The starting design was an antibody Fv that had no reliably placed binding pose on its target, a LysR family transcriptional regulator from Actinomycetes (possibly just one domain of it). All structures and changes in binding here were computed by a model, not measured.

Target sequence: MDTRKLKYFLAVVDHDGFNRAAEHLLIAQPSLSQTIASLEKDLGVPLFHRIGRRAILSEAGKELVGPARLVMRDLDAAQSAVQALRGVRSGRLDITTMPSPGI

Starting design: VH: EVQLVESGGGLVQPGGSLRLSCAASGFTDSSPDFHWVRQAPGKGLEWVASIYTEDGYTSYADSVKGRFTISADTSKNTAYLQMNSLRAEDTAVYYCARDRYDGGYGAAYSDDDYFHYWGQGTLVTVSS VL: DIQMTQSPSSLSASVGDRVTITCRASQSIGLSLAWYQQKPGKAPKLLIYSASFLQSGVPSRFSGSRSGTDFTLTISSLQPEDFATYYCQQSDGETITFGQGTKVEIK

Predicted structure:
């Protein structure tokens, strides 16, 4: 299980299906399906069920959404902390991560 | 080795009924989908109905709603199309079709249906 | 319902020609498009799914592409066995719809 697989899982959730998620991610739909398949193998449970022509979240899929979002948020926070240190330590303000006044 | 075989076509008068069958063999999935697609002589393809056996969900083209009923018997790996109140415009070759779905983990469902497998069709003629 | 406008309705071409066939969807369908080939008296055969993915056993001279709601089937060098009718199909909406078909005939 890695952060790429969680990102792809959340894209399926956020865009209401595999077709729209693949479009958003700029990848082939079979590649997205294979990545979700790999995540399901890592976890040992299905994350989606087919209801009619739609893939909907399983109970395990519903439980994963919250933790997956936290992982993605914490990844962003870690990257931002390092970038903020570069700005402060270098004394240069020409990067896009310029400090802002707290209001 | 994968095969779909339609049966039950024939000549029927307007207002009559027919029941089509689609027998599937060589498939290993536990939650098959079945679709009916028809083609009137000299015309294009028209989707008619679908059934998804995992939850029993069905859908129909507007042209057949209220007159046709799709069903399946998963123990026989067979789908049916009950056609009532038949009209001349229902005259067509009726194909059974299925998507490729392999089940289990990693068979993340697509929200698309693509007809990977087709039968050879059965002719229904609605004529006085 | 999502309408699929397929063009041309027919075309004449010679062996070796590059042939293109277009489908336009009446609304966004993402990548939810397939292409089928049908010969007289036969069931349709899937060529392309998910807009651009070649079905197993289909020759590499067939390709599919998308630009917005416009989808194109291309045959790079037409062969004698490619004279057939071609259909696009979408399944993004609540119903499944086909284009009207394109008959490819020998010139």
């Amino acid at each position: 299980m890695d952060t790429r697989k969680l990102k792809y899982f959340l894209a399926v959730v956020d865009h209401d299906g595999f077709n729209r998620a693949a479009e958003h991610l700029l990848i082939a739909q079979p590649s997205l399906s294979q990545t979700i398949a790999s995540l399901e193998k890592d976890l040992g449970v299905p994350l989606f069920h087919r209801i009619g022509r739609r893939a909907i979240l399983s109970e395990a899929g519903k439980e994963l959404v919250g933790p997956a979002r936290l992982v993605m948020r914490d990844l962003d926070a870690a990257q931002s902390a390092v970038q903020a240190l570069r700005g402060v330590r270098s004394g240069r303000l020409d990067i896009t991560t310029m400090p802002s006044p707290g209001i | 080795e994968v095969q779909l075989v339609e049966s039950g076509g024939g000549l029927v008068q307007p207002g009559g009924s027919l029941r089509l069958s689609c027998a599937a063999s060589g498939f290993t999935d536990s939650s098959p989908d079945f679709h009916w697609v028809r083609q009137a002589p000299g015309k294009g393809l028209e989707w008619v109905a679908s059934i998804y056996t995992e939850d029993g969900y069905t859908s129909y083209a507007d042209s057949v709603k209220g007159r046709f009923t799709i069903s399946a018997d998963t123990s026989k790996n067979t789908a049916y199309l009950q056609m009532n109140s038949l009209r001349a415009e229902d005259t067509a070759v009726y194909y059974c079709a299925r998507d490729r779905y392999d089940g289990g983990y990693g068979a993340a469902y697509s929200d698309d249906d693509y007809f990977h497998y087709w039968g050879q069709g059965t002719l229904v003629t609605v004529s006085s | 319902d999502i309408q699929m406008t397929q063009s041309p309705s027919s075309l004449s071409a010679s062996v070796g020609d590059r042939v293109t066939i277009t489908c336009r969807a009446s609304q966004s369908i993402g990548l939810s498009l397939a292409w089928y080939q049908q010969k007289p008296g036969k069931a349709p055969k899937l060529l392309i799914y998910s807009a651009s993915f070649l079905q197993s056993g289909v020759p590499s001279r067939f390709s599919g592409s998308r630009s917005g709601t416009d989808f194109t089937l291309t045959i790079s060098s037409l062969q004698p066995e490619d004279f057939a009718t071609y259909y696009c199909q979408q399944s993004d909406g609540e119903t499944i719809t086909f284009g009207q078909g394109t008959k490819v005939e020998i010139k």

Residues are numbered sequentially along each chain.

## Variant 1: heavy-chain Tyr57

Swapping heavy-chain tyrosine 57 to arginine in CDR-H2 gave a predicted loss. Neither version settled into a dependable pose, so contacts cannot explain it.

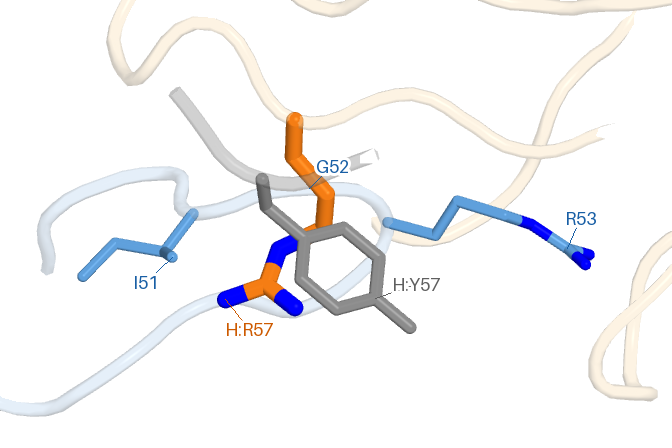
Heavy-chain tyrosine 57 to arginine near target Ile51, Gly52 and Arg53, with the old side chain gray, the new one orange and target residues blue. Dashes in these pictures mark polar contacts in a single prediction; the text follows the consensus of the predictions, so the two can differ.

## Variant 2: heavy-chain Asp112

With heavy-chain aspartate 112 to threonine in CDR-H3, the modelled interaction got stronger. A defined pose emerged, with Thr112 against target Asn19. A small, uncharged side chain may be easier to bury there than a carboxylate. This became the running best.

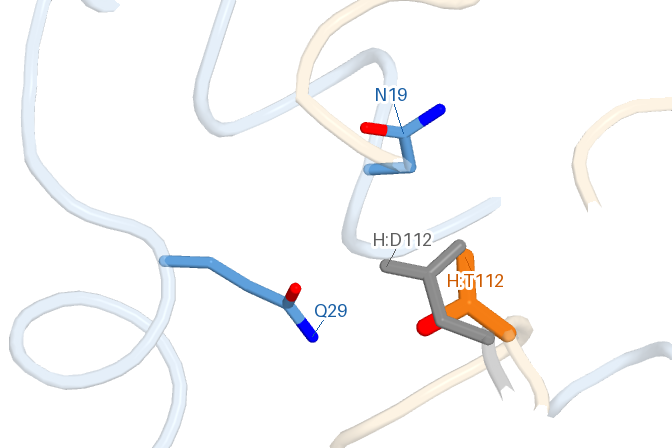
Heavy-chain aspartate 112 to threonine, with target Asn19 and Gln29.

## Variant 3: heavy-chain Tyr114, light-chain Ser28 and Gly30

This variant combined heavy-chain tyrosine 114 to methionine (CDR-H3) with light-chain serine 28 to threonine and glycine 30 to lysine (CDR-L1). It was predicted to bind more weakly than the running best, and its pose became uncertain. Tyr114 had grazed target Gln29, Ser28 had hydrogen-bonded to target Arg20, and Gly30 had brushed target Asn19, Arg20 and Glu23. No single swap can be blamed.

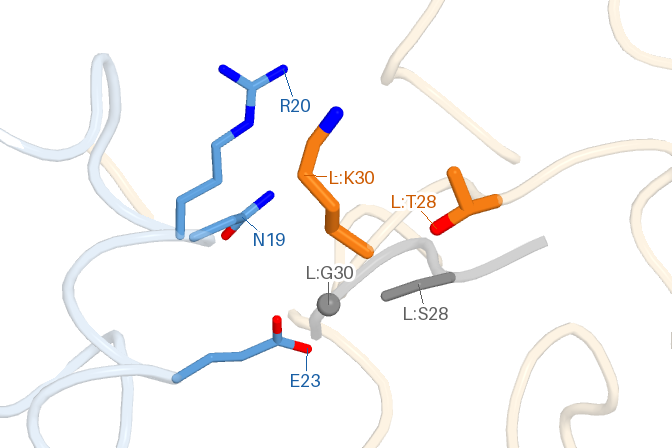
Light-chain glycine 30 to lysine and serine 28 to threonine, with target Asn19, Arg20 and Glu23.

## Variant 4: heavy-chain Asp111

Heavy-chain aspartate 111 to tryptophan in CDR-H3 was predicted to weaken binding. Asp111 had rested on target Gly17 and Phe18 and hydrogen-bonded to the backbone of Phe18 and Asn19. A bulky indole probably cannot reproduce those bonds, and no clear pose remained.

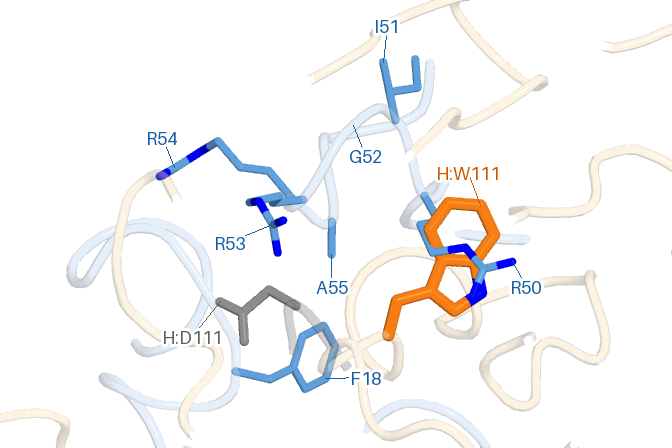
Heavy-chain aspartate 111 to tryptophan, overlaid on the earlier pose, with target Phe18 and Arg50 through Ala55.

## Variant 5: heavy-chain Asp55 and Tyr105

Heavy-chain aspartate 55 to leucine (CDR-H2) and tyrosine 105 to phenylalanine (CDR-H3) left predicted binding about the same. Leu55 kept the contact with target Ile51, while Phe105 extended its packing from target Glu40 to Gly44, Val45 and Pro46. Despite further new contacts elsewhere, the running best stood.

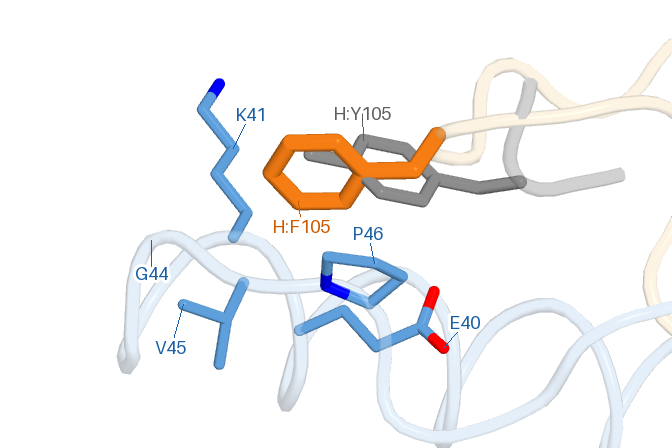
Heavy-chain tyrosine 105 to phenylalanine, with target Glu40, Lys41, Gly44, Val45 and Pro46.

## Variant 6: heavy-chain Asp55

Heavy-chain aspartate 55 to serine made little predicted difference and was not kept. Serine still lay against target Ile51, suggesting that the charge was dispensable. Heavy-chain Tyr105 lost its packing on target Glu40.

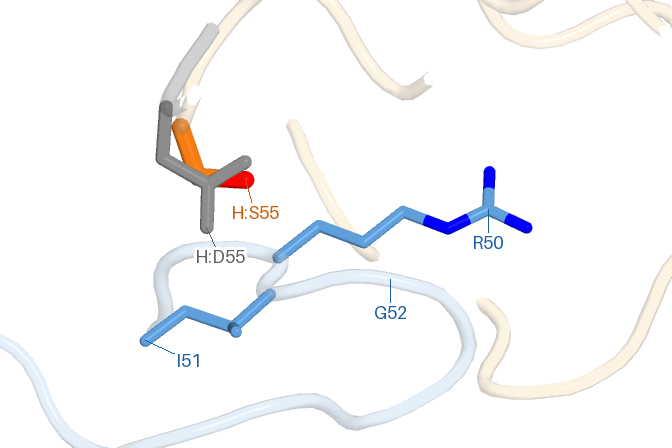
Heavy-chain aspartate 55 to serine, the old binder overlaid on the new pose, with target Arg50, Ile51 and Gly52.

## Variant 7: heavy-chain Asp29 and Asp111, light-chain Thr95

Heavy-chain aspartate 29 to tryptophan (CDR-H1), heavy-chain aspartate 111 to isoleucine and light-chain threonine 95 to histidine (CDR-L3) together gave a predicted loss. The pose was no longer well defined. Of the replaced residues, only Asp111 had steadily touched the target. Losing its hydrogen bonds is a plausible cause, as in variant 4, though the other swaps may have contributed.

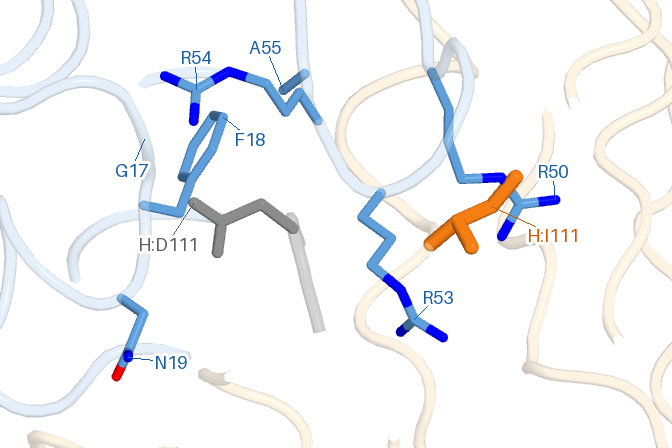
Heavy-chain aspartate 111 to isoleucine, overlaid on the earlier pose, with target residues including Gly17, Phe18 and Asn19.

## Variant 8: light-chain Phe53

Predicted binding was essentially unchanged by light-chain phenylalanine 53 to tyrosine in CDR-L2. Phenylalanine had leaned on target Ala28. Tyrosine also reached target Ile27 and hydrogen-bonded to the backbone of Leu26 and Ala28. Those bonds may only have repaid the cost of taking the hydroxyl out of water, and the swap was dropped.

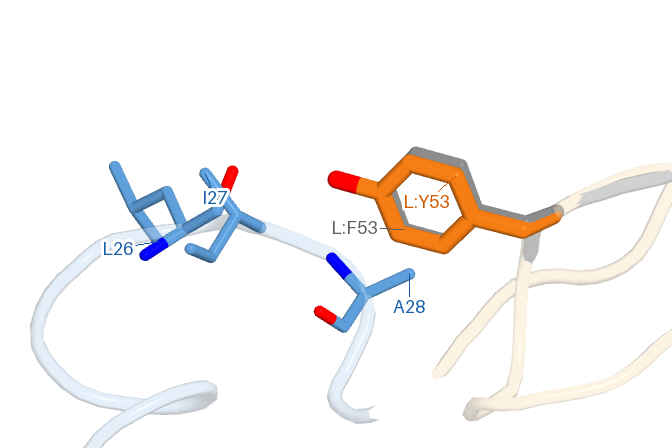
Light-chain phenylalanine 53 to tyrosine, the old binder overlaid on the new pose, with target Leu26, Ile27 and Ala28.

## Variant 9: light-chain Ser28

Light-chain serine 28 to leucine was expected to make a weaker binder. Serine had held target Arg20 through both backbone and side chain, whereas leucine left the pose unresolved. Threonine retained a hydroxyl in variant 3, which also fared worse, so small size may matter alongside hydrogen bonding.

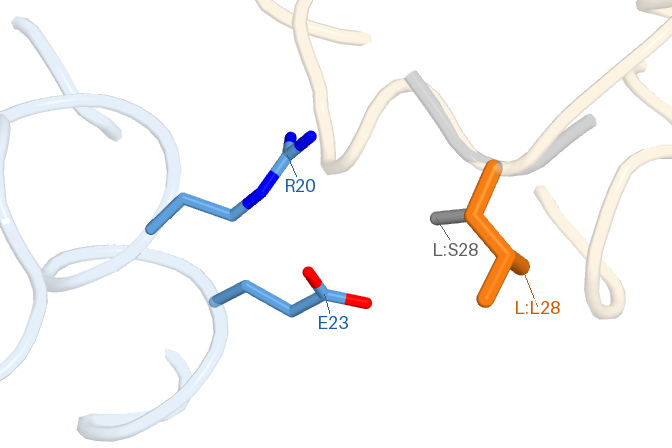
Light-chain serine 28 to leucine, with target Arg20 and Glu23.

## Variant 10: heavy-chain Ser59 and Tyr105, light-chain Ser32

Heavy-chain serine 59 to threonine (CDR-H2), heavy-chain tyrosine 105 to isoleucine and light-chain serine 32 to alanine (CDR-L1) produced a predicted gain. Position 59 made no lasting contact either way. Ile105 only skimmed target Ala37 and Glu40, where tyrosine had packed on Glu40, and Ala32 preserved the backbone hydrogen bond to target Asn19. These contacts do not explain the gain. All three swaps entered the running best.

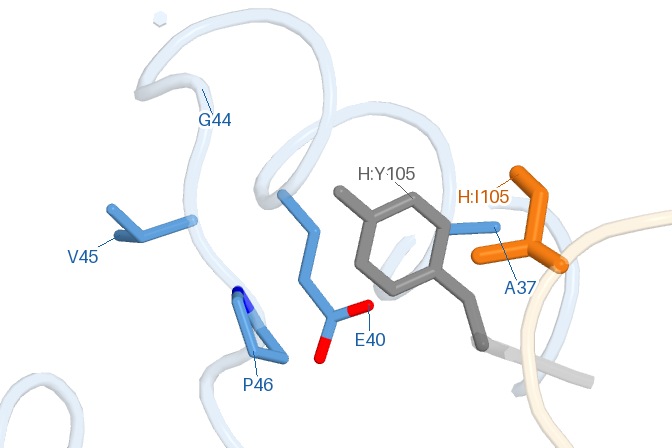
Heavy-chain tyrosine 105 to isoleucine, with target Ala37, Glu40, Gly44, Val45 and Pro46.

## Variant 11: heavy-chain Tyr57

The modelled interaction held roughly steady with heavy-chain tyrosine 57 to asparagine. Both residues sat against target Gly52, so that contact apparently did not need a ring. Tyrosine was retained.

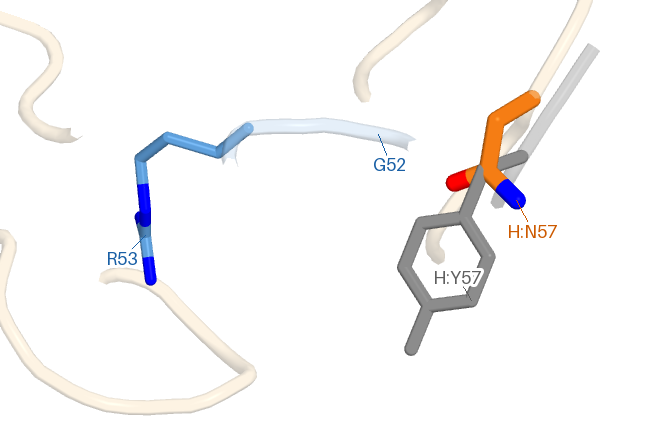
Heavy-chain tyrosine 57 to asparagine, with target Gly52 and Arg53.

## Variant 12: light-chain Ser91 and Ile96

Light-chain serine 91 to glutamate and isoleucine 96 to glutamate, both in CDR-L3, were predicted to weaken binding. Each glutamate formed a salt bridge with target Arg53, which Ile96 had only grazed, but the backbone hydrogen bond from position 91 disappeared. Crowding extra acids around one arginine may have cost more than it returned.

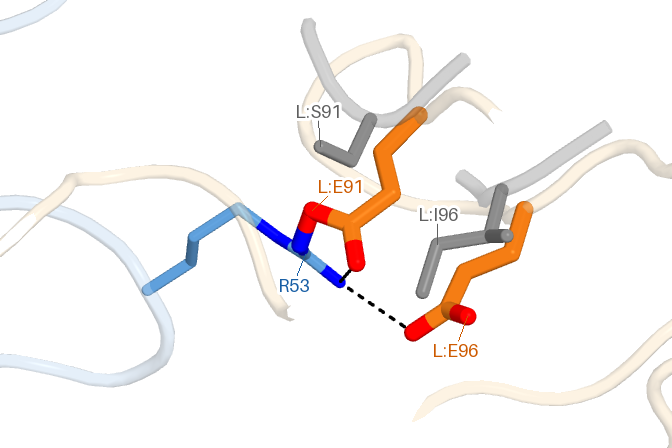
Light-chain serine 91 and isoleucine 96, each to glutamate, with target Arg53.

## Variant 13: heavy-chain Asp55, light-chain Gly30

Pairing heavy-chain aspartate 55 to serine with light-chain glycine 30 to alanine was predicted to strengthen binding. Ser55 gave up packing on target Ile51 and a hydrogen bond to the Gly52 backbone, leaving only light contact. Ala30 settled against target Asn19, Arg20 and Glu23, which glycine had merely brushed. Since Ser55 alone had been neutral in an earlier background, the added methyl is the likelier cause. Both swaps were carried forward.

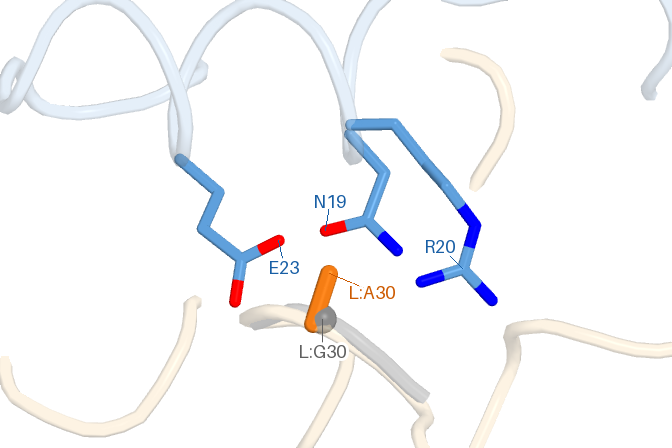
Light-chain glycine 30 to alanine, with target Asn19, Arg20 and Glu23.

## Variant 14: light-chain Ser91

A predicted loss followed light-chain serine 91 to tryptophan. Serine's backbone and side-chain hydrogen bonds to target Arg53 gave way to packing alone. Together with variant 12, this suggests that a small residue best preserves the bonding geometry.

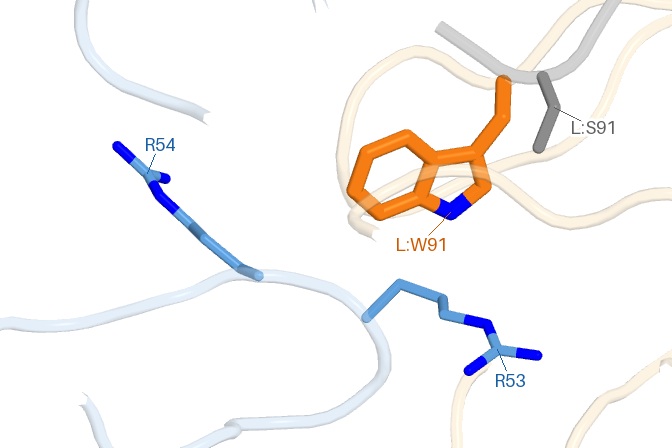
Light-chain serine 91 to tryptophan, with target Arg53 and Arg54.

## Variant 15: heavy-chain Ala107

Heavy-chain alanine 107 to isoleucine in CDR-H3 was predicted to bind about as tightly as the running best. Isoleucine reached target Arg50, where alanine had made no regular contact. Packing against a flexible, charged side chain may be worth little, and alanine stayed.

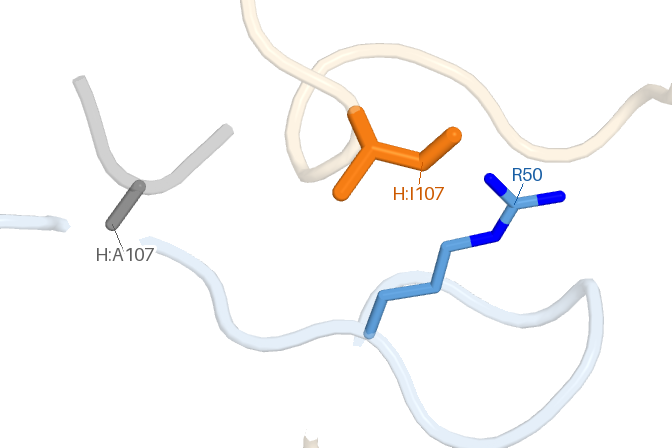
Heavy-chain alanine 107 to isoleucine, the old binder overlaid on the new pose, with target Arg50.

## Variant 16: light-chain Ala32

With light-chain alanine 32 to proline, the modelled interaction got much weaker. Serine and alanine had both supported a backbone hydrogen bond to target Asn19. Proline lacks an amide hydrogen and restricts the backbone, which probably explains why no convincing pose survived.

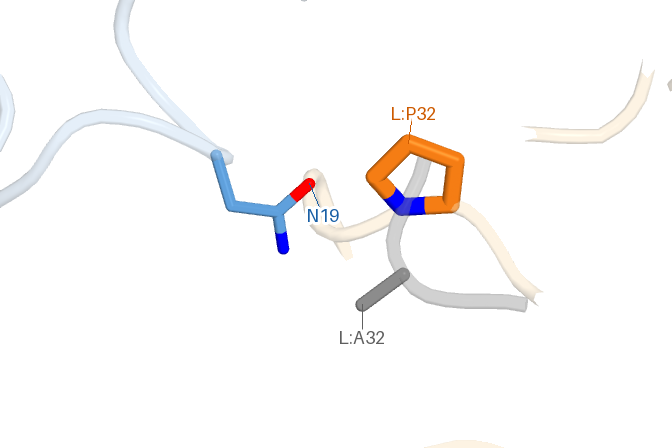
Light-chain alanine 32 to proline, overlaid on the earlier pose, with target Asn19.

## Variant 17: light-chain Phe53

Light-chain phenylalanine 53 to valine was expected to give a stronger binder. Phenylalanine no longer touched the target consistently, whereas valine packed on target Pro30. A compact branched group seems to fit that nonpolar ring better than the aromatics did. The swap was kept.

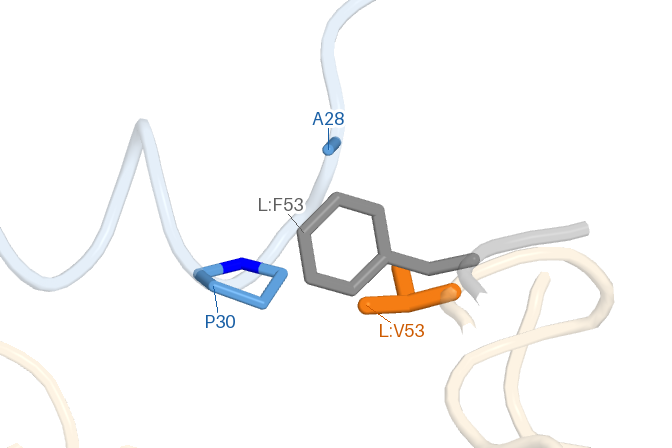
Light-chain phenylalanine 53 to valine, with target Ala28 and Pro30.

## The resulting design

Variant 17 was the best overall, a large predicted gain over the start, with a moderately confident interface. It carried heavy-chain Ser55, Thr59, Ile105 and Thr112, and light-chain Ala30, Ala32 and Val53.

Final design: VH: EVQLVESGGGLVQPGGSLRLSCAASGFTDSSPDFHWVRQAPGKGLEWVASIYTESGYTTYADSVKGRFTISADTSKNTAYLQMNSLRAEDTAVYYCARDRYDGGIGAAYSDTDYFHYWGQGTLVTVSS VL: DIQMTQSPSSLSASVGDRVTITCRASQSIALALAWYQQKPGKAPKLLIYSASVLQSGVPSRFSGSRSGTDFTLTISSLQPEDFATYYCQQSDGETITFGQGTKVEIK

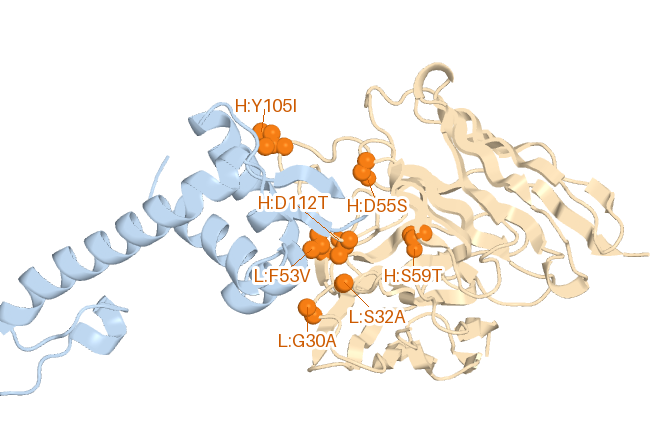
The final complex, with the target pale blue, the binder pale orange and side chains that differ from the start as orange spheres.

## What this target wants

Around target Phe18, Asn19 and Arg20, the predictions favor small residues and precise hydrogen bonds: heavy-chain Asp111 beside an uncharged Thr112, light-chain Ser28 and Ala30, and an available backbone amide at light-chain position 32.

At target Arg50 and Arg53, they favor salt bridges from heavy-chain Asp33 and Asp113, with light-chain Ser91 and the CDR-L3 backbone hydrogen-bonding to Arg53. Target Pro30 suits compact nonpolar packing from light-chain Val53. Heavy-chain Tyr109 on target Phe18, Ala37 and Glu40, and light-chain Arg66 paired with target Glu23, also supported the modelled interface, although, like the two aspartates, they were never varied.

The predictions argue against bulky replacements at heavy-chain 111 or light-chain 28 and 91, extra glutamates around target Arg53, and especially proline at light-chain 32. Additional contacts alone often brought no predicted gain.